Side-Chain Requirements for a Nanobody Against a DUF2442 Domain

The site on this DUF2442 domain-containing protein, from a Bacteriovoracaceae bacterium, posed a problem of mixed chemistry. Carboxylates, which are costly to bury without a partner, lay among aromatic and aliphatic side chains that a binder could profitably cover. In this account, structures and effects on binding were inferred by computation, and none was observed experimentally.

The target sequence was: MKNFILLRIKTFELINYNIIKITLSDNSDYTADISSFQNVYCYPKNDSEWNQALIGEFQTDIQWPCGFDIHLDQIAGLALKQSA

The starting nanobody, of 121 residues, was: EVQLVESGGGLVQAGGSLRLSCAASGRTFSDYSMGWFRQAPGKERTFVARIWTDGSKTYYADSVKGRFTISRDNAKNTVYLQMNSLKPEDTAIYYCAAKDPLSSNSQFEYWGQGTQVTVSS

Predicted complex (target, then binder):
């Protein structure tokens, strides 16, 4: 199983509302539907909020100004589950 | 672990200003990203502002941009919310929150008890 602890987010792409692709520091990439988090408070409510995503302080998560964050290993885990 | 206590709430007329403080106790305040949230009666809690561990970046809800300023003083283990040009729709309980930016949690982990802000017209 891949160890994500030393990896950082290099870039990301917002594919659609709820769907994000991240590229990690080892040049691997992961595309995930993260709509399973929609019931977490502060989940971005619309395309406008979704499009404000930023790489977090230590490059280990994606942050939305609305207060929702998602860690790179959560995105990668969903991507792997969804591609199986 | 961090414990958070808000203060500075009260009654203020529309157009007025208030400054909220959130005192943190426990270890390693400077390791936490801090935020302010608010909850009006009968409504869900909503994001107001957040600030990175070193204060170098801040985020604001659209409804408060230009009126509210979040800041932190890591030497005093305190985060502030300066609220200017207050409107009746700003009336809410305001909560201070803390998050370890290295954790896998999707939301803020530690919360204060809240302080009431009431803006009269």
């Amino acid at each position: 199983m891949k160890n994500f602890i030393l990896l950082r987010i290099k870039t990301f792409e917002l594919i659609n509302y709820n769907i994000i692709k991240i590229t990690l520091s080892d040049n691997s990439d992961y595309t995930a539907d993260i709509s399973s988090f929609q019931n977490v408070y502060c989940y971005p409510k619309n395309d406008s909020e979704w499009n404000q995503a930023l790489i977090g302080e230590f490059q280990t998560d994606i942050q939305w100004p609305c207060g929702f964050d998602i860690h790179l290993d959560q995105i990668a885990g969903l991507a792997l589950k969804q591609s199986a | 672990e961090v414990q958070l206590v808000e203060s500075g709430g009260g009654l203020v007329q529309a157009g007025g200003s208030l400054r909220l403080s959130c005192a943190a106790s426990g270890r390693t305040f400077s390791d936490y990203s801090m935020g302010w949230f608010r909850q009006a009666p009968g409504k869900e809690r909503t994001f107001v502002a957040r600030i990175w561990t070193d204060g170098s970046k801040t985020y604001y809800a659209d409804s408060v941009k230009g009126r509210f300023t979040i800041s932190r003083d890591n030497a005093k283990n305190t985060v502030y919310l300066q609220m200017n040009s207050l409107k009746p729709e700003d009336t809410a309980i305001y909560y201070c929150a803390a998050k370890d930016p290295l954790s896998s949690n999707s939301q803020f982990e530690y919360w204060g008890q809240g302080t009431q802000v009431t803006v009269s017209s």

Residues are numbered sequentially along each chain, not by an antibody scheme. Initially, the binder's CDR2 lay along target residues Leu54 to Glu57 and reached Gln63 and Asp69, CDR3 extended from target Phe58 across Asp69 to Gln74, and the framework covered target Tyr41, Pro65 and Cys66. Each candidate carried one substitution and was compared with the working design, the best obtained up to that point.

Arg50His, in CDR2, was predicted to impair binding. The arginine had formed a salt bridge with Asp69 on a target strand, whereas the shorter, largely neutral histidine only grazed target Gln63 and Pro65. Binder Lys99 paired with Asp69 instead, apparently without making up the loss.

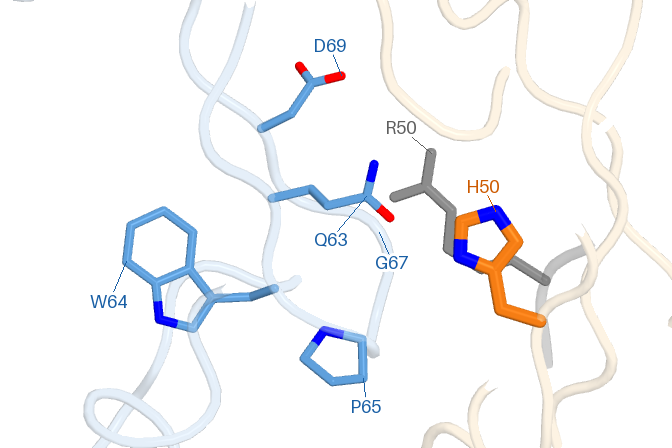
Arg50His near target Gln63, Pro65 and Asp69, with the old side chain gray, the new one orange and target residues blue. These views use one predicted model apiece and draw its polar contacts as dashes; only those that persist from model to model count as bonds in the text.

Ser103Lys, in CDR3, was expected to reduce affinity. The serine had brushed target His71, and the lysine made only marginal contact with target Asp69. The binder shifted, Lys99 replaced Arg50 as the partner of Asp69, and Ser104 lost its backbone hydrogen bond to target Gln74. The added charge thus found no firm partner.

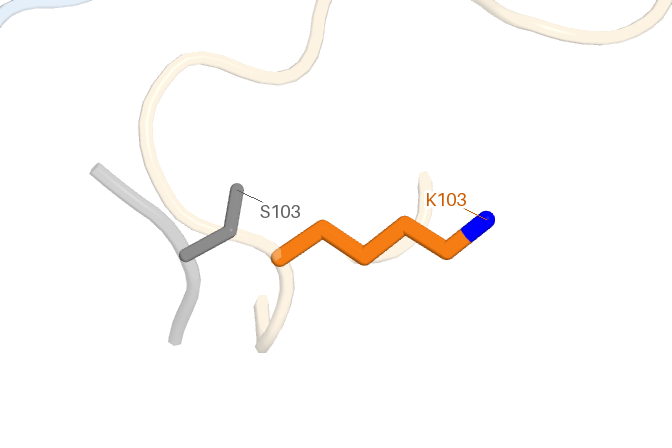
Ser103Lys, with no target residue near enough to be drawn.

Lys99Arg, also in CDR3, was predicted to impair binding. The lysine had rested against target Asp69, and the arginine kept that contact while forming salt bridges with both Asp69 and target Asp61. These seemingly favorable contacts did not explain the outcome.

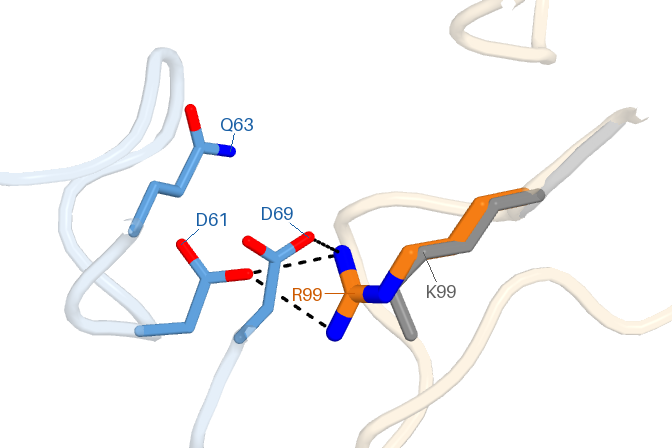
Lys99Arg beside target Asp61, Gln63 and Asp69.

With Asp54Tyr in CDR2, affinity was expected to fall sharply. The binder's aspartate had sat close to the like charge of target Glu57, so its removal might have seemed helpful, but no reliable complex was obtained. The ring may have been too bulky, or the aspartate may have supported the CDR2 turn.

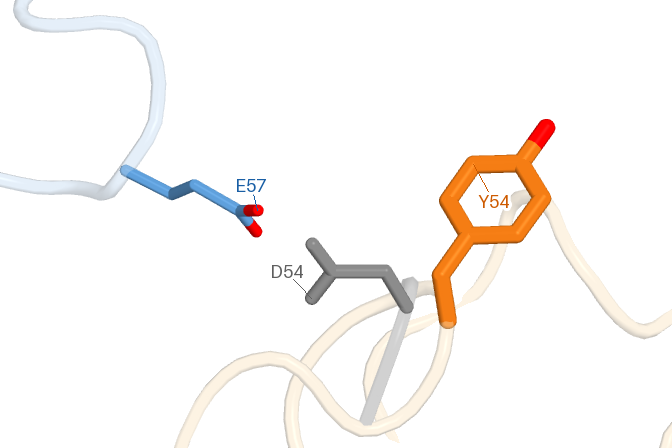
Asp54Tyr next to target Glu57.

Trp52Leu was predicted to impair binding severely. This CDR2 tryptophan had lain over Gly56 and Glu57 in a target loop and hydrogen-bonded to target Gln63, and the leucine variant could not be placed with confidence. A flat indole suits the exposed backbone around a glycine, and leucine offers neither that surface nor a hydrogen-bond donor.

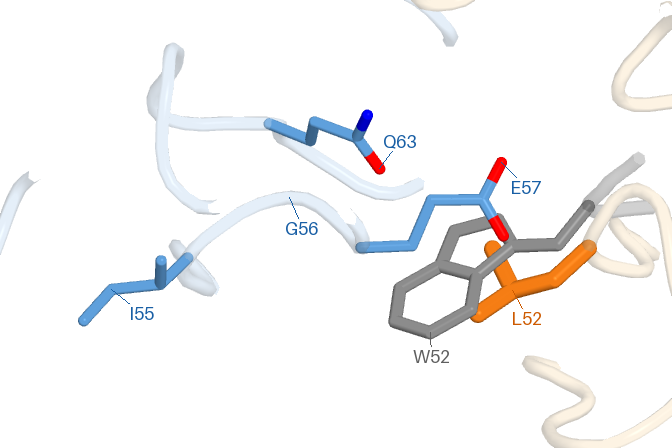
Trp52Leu by target Gly56, Glu57 and Gln63.

At the adjacent position, Thr53Met was expected to reduce affinity. The threonine had held target Glu57 through both backbone and side chain. Methionine kept the backbone hydrogen bond and touched target Phe58, and the close approach of binder Asp54 to Glu57 disappeared, but these changes were probably worth less than the hydroxyl's hydrogen bond.

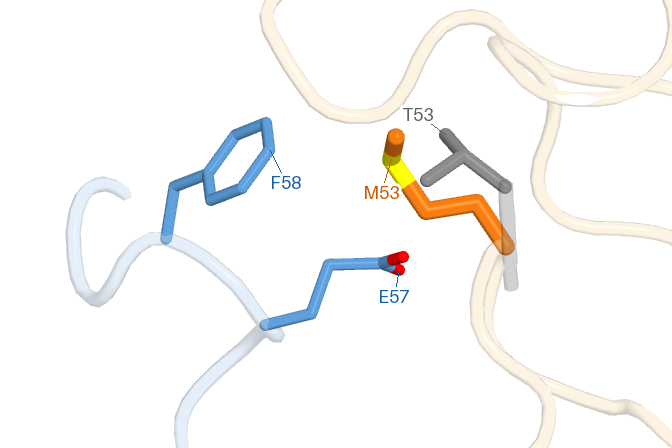
Thr53Met with target Glu57 and Phe58.

Phe108Val, in CDR3, was predicted to impair binding. The ring had only skimmed target Gly67, and valine made no consistent contact. Binder Ser106 also lost its main-chain hydrogen bond with target Asp69, suggesting that the phenylalanine helped to position the loop.

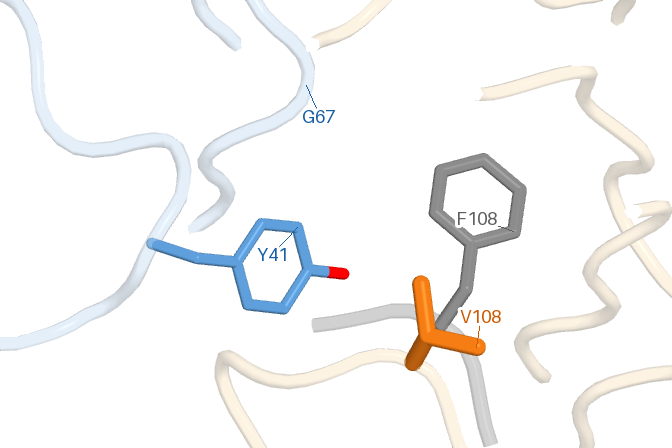
Phe108Val near target Tyr41 and Gly67.

A large loss of affinity was expected for Arg50Gln. The neutral amide could not reproduce the arginine's salt bridge with target Asp69, and no dependable binding mode emerged. At this stage the design appeared to rely on that pairing, although histidine had been less damaging, so charge was probably not the only factor.

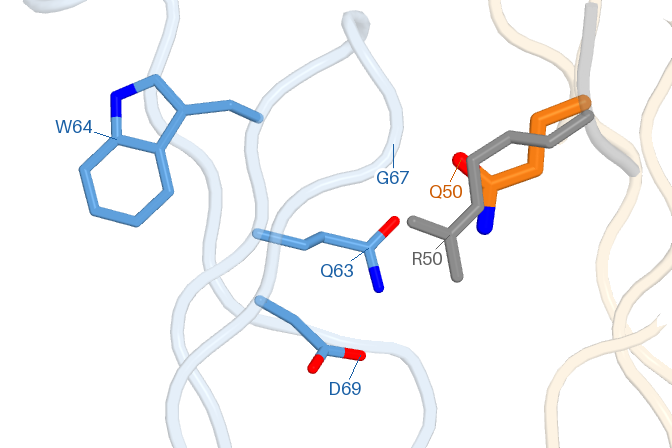
Arg50Gln near target Gln63, Trp64 and Asp69.

Lys99Glu was expected to reduce affinity. Where lysine had leaned on target Asp69, glutamate brought a negative charge close to both Asp69 and target Asp61. Binder Ser106 lost its main-chain bond with Asp69 and its contact with target Phe68, and new hydrogen bonds elsewhere in CDR3 seemingly failed to offset the repulsion.

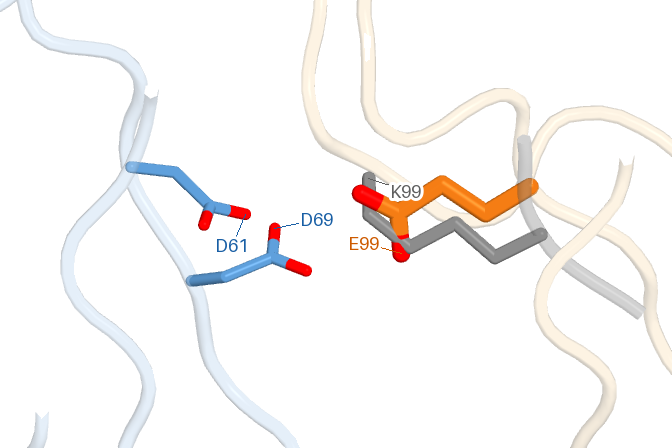
Lys99Glu facing target Asp61 and Asp69.

Lys99Tyr was predicted to impair binding strongly. The lysine's contact with target Asp69 gave way to a complex too uncertain to interpret. Taken with the arginine and glutamate variants, this suggested that the position needed a slender side chain as well as a positive charge.

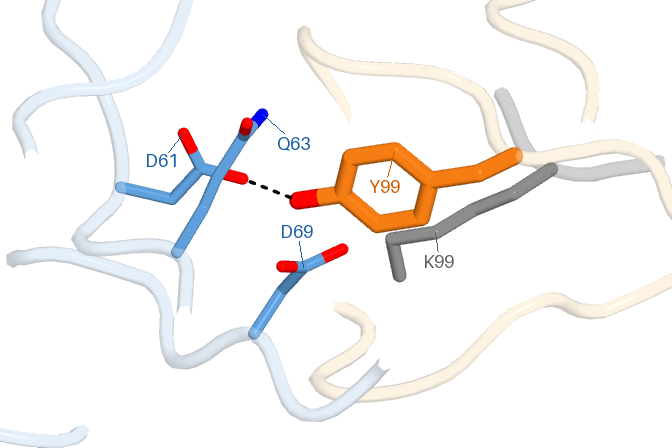
Lys99Tyr among target Asp61, Gln63 and Asp69.

Tyr59Leu, in CDR2, was predicted to leave binding essentially unchanged and was not adopted. The tyrosine had contacted target Leu54 and Pro65 and hydrogen-bonded to target Gln63, whereas leucine retained only the Leu54 contact. The hydroxyl therefore seemed dispensable, although a new salt bridge from binder Lys99 to target Asp69 may have masked a loss.

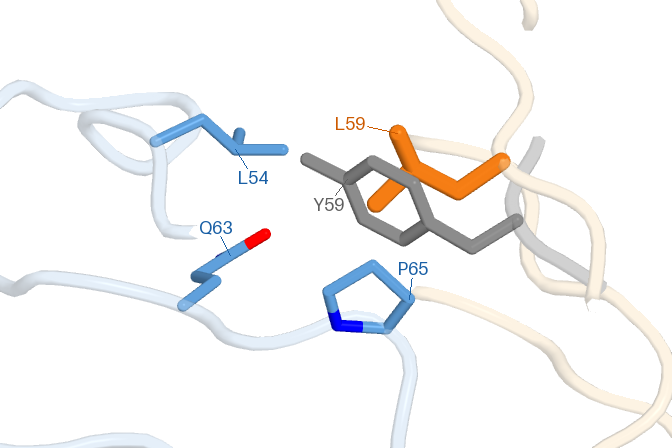
Tyr59Leu with target Leu54, Gln63 and Pro65.

Ser104Arg, in CDR3, was expected to enhance affinity. The serine had touched target His71 and formed a backbone hydrogen bond to target Gln74. Arginine preserved both, added a hydrogen bond to His71 and reached Asp73, in a target helix, to form a salt bridge. Binder Lys99 also paired with target Asp69. A long cation plausibly suited a carboxylate beyond serine's reach, and this candidate became the working design.

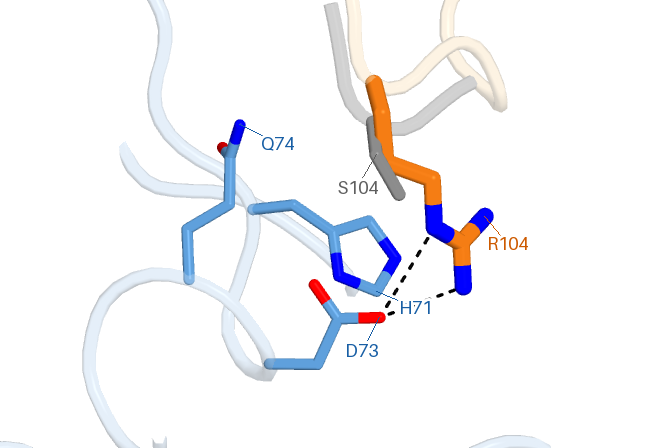
Ser104Arg with target His71, Asp73 and Gln74.

Arg50His, now made alongside Arg104, was predicted to improve binding and was carried forward. The salt bridge to target Asp69 was exchanged for a hydrogen bond to the backbone of target Pro65. Binder Pro101 and Ser103 gained backbone hydrogen bonds to target His71, and binder Phe37 reached target Cys42. Since the same substitution had been unfavorable in the starting design, Arg104 may have anchored CDR3 well enough to make the older salt bridge expendable.

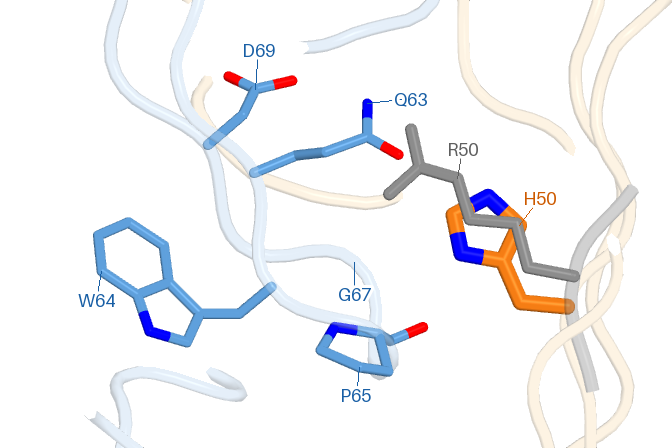
Arg50His in the Arg104 background, near target Gln63, Pro65 and Asp69.

Tyr59Phe was expected to enhance affinity greatly and joined the working design. By this point the tyrosine no longer hydrogen-bonded to target Gln63, and phenylalanine kept its contacts with target Leu54 and Pro65. Binder Trp52 and Lys57 also closed onto Leu54. Removing an unpaired hydroxyl probably eased burial of this nonpolar patch, while the ring maintained the Pro65 contact that leucine had lost.

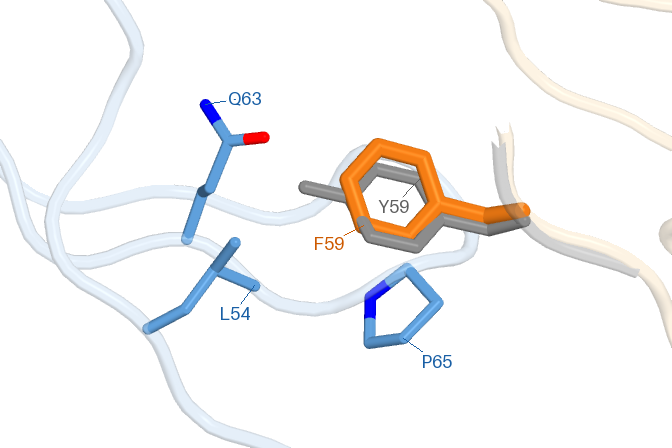
Tyr59Phe beside target Leu54, Gln63 and Pro65.

Gln107Leu, in CDR3, was predicted to impair binding. Both side chains lay against target Val40, so the more hydrophobic leucine gained no new partner. The main-chain hydrogen bond between binder Ser106 and target Asp69 was lost, again pointing to the sensitivity of this stretch of loop.

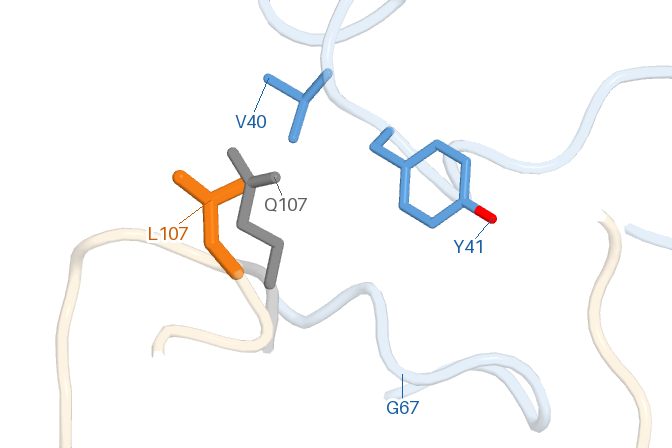
Gln107Leu near target Val40, Tyr41 and Gly67.

Lower affinity was expected for Ser106Glu. Glutamate kept the serine's contact with target Phe68 and its main-chain bond with target Asp69, and it reached target Phe37 and Gln74. It gave up, however, the hydroxyl's bond to the Asp69 backbone, and placing a carboxylate among aromatic rings on an acidic surface was probably costly.

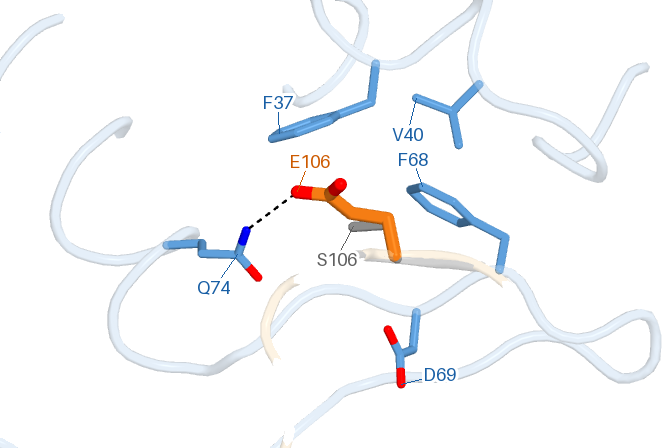
Ser106Glu among target Phe37, Phe68, Asp69 and Gln74.

Leu102Pro, in CDR3, was predicted to impair binding markedly. Leucine had covered target Phe58, whereas proline made no lasting contact, and the flanking binder residues Pro101 and Ser103 lost their backbone hydrogen bonds to target His71. Consecutive prolines probably distorted the loop in addition to removing a hydrophobic contact.

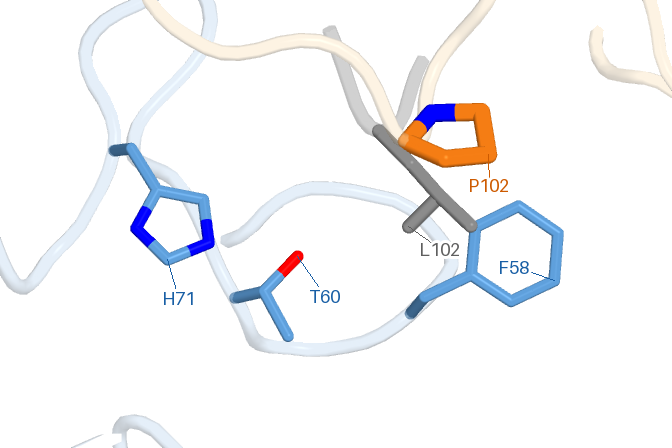
Leu102Pro near target Phe58, Thr60 and His71.

Arg104Phe was expected to reduce affinity. The ring lay against target His71, Asp73 and Gln74, with a backbone hydrogen bond to Gln74, but it could replace neither the arginine's salt bridge with Asp73 nor its hydrogen bond to His71. Bulk alone appeared insufficient at this polar subsite.

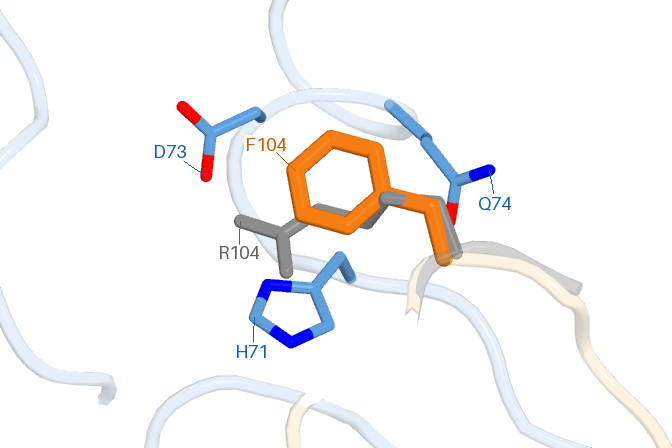
Arg104Phe against target His71, Asp73 and Gln74.

The reversion Arg104Ser was predicted to impair binding substantially. The arginine's interactions with target His71 and Asp73 vanished, leaving only a backbone hydrogen bond to target Gln74, and binder Pro101 lost its bond to His71. This agreed with the inference that His50 was beneficial only when Arg104 secured the loop.

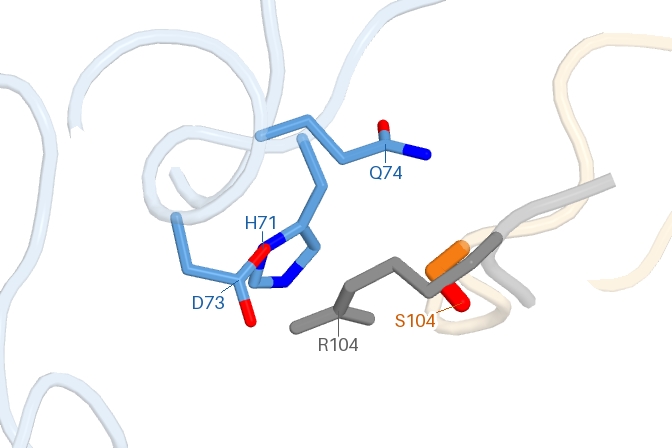
Arg104Ser with target His71, Asp73 and Gln74.

The best design overall combined Ser104Arg, Arg50His and Tyr59Phe. Its interface was modelled with confidence, and it was predicted to bind far better than the starting nanobody.

Its sequence was: EVQLVESGGGLVQAGGSLRLSCAASGRTFSDYSMGWFRQAPGKERTFVAHIWTDGSKTFYADSVKGRFTISRDNAKNTVYLQMNSLKPEDTAIYYCAAKDPLSRNSQFEYWGQGTQVTVSS

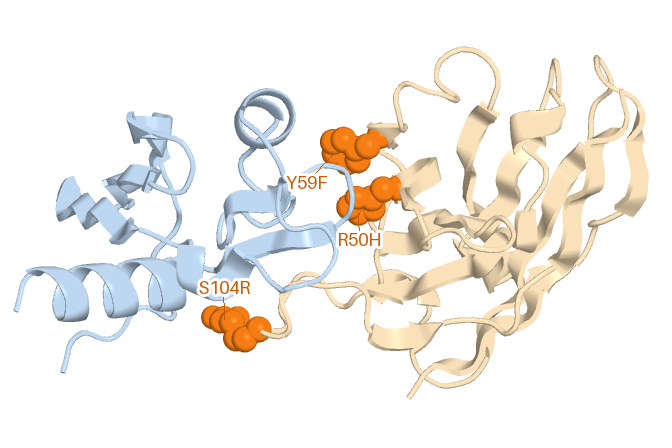
The whole final complex, with the target pale blue, the binder pale orange and the side chains that differ from the start as orange spheres.

The predictions favored a binder that met the target's acidic residues with precisely placed partners: arginine at binder position 104 for Asp73 and His71, lysine at 99 for Asp69, serine at 106 for the Asp69 backbone, and threonine at 53 for Glu57. They favored nonpolar cover elsewhere, with binder Phe59 on target Leu54 and Pro65, Trp52 over target Gly56, and Leu102 on target Phe58. Histidine was preferred at binder position 50 only with Arg104 present, and arginine otherwise. The framework contacts with target Tyr41, Pro65 and Cys66 persisted but were not tested.

The predictions disfavored acidic side chains at binder positions 99 and 106, tyrosine at 54 or 99, glutamine at 50 and proline at 102, as well as changes at 107 and 108 that loosened the main-chain pairing with target Asp69. Positive charge was no general remedy, since Lys103 and Arg99 were both expected to reduce affinity. It was favored where it reached an unpaired target carboxylate and left the neighboring backbone hydrogen bonds intact.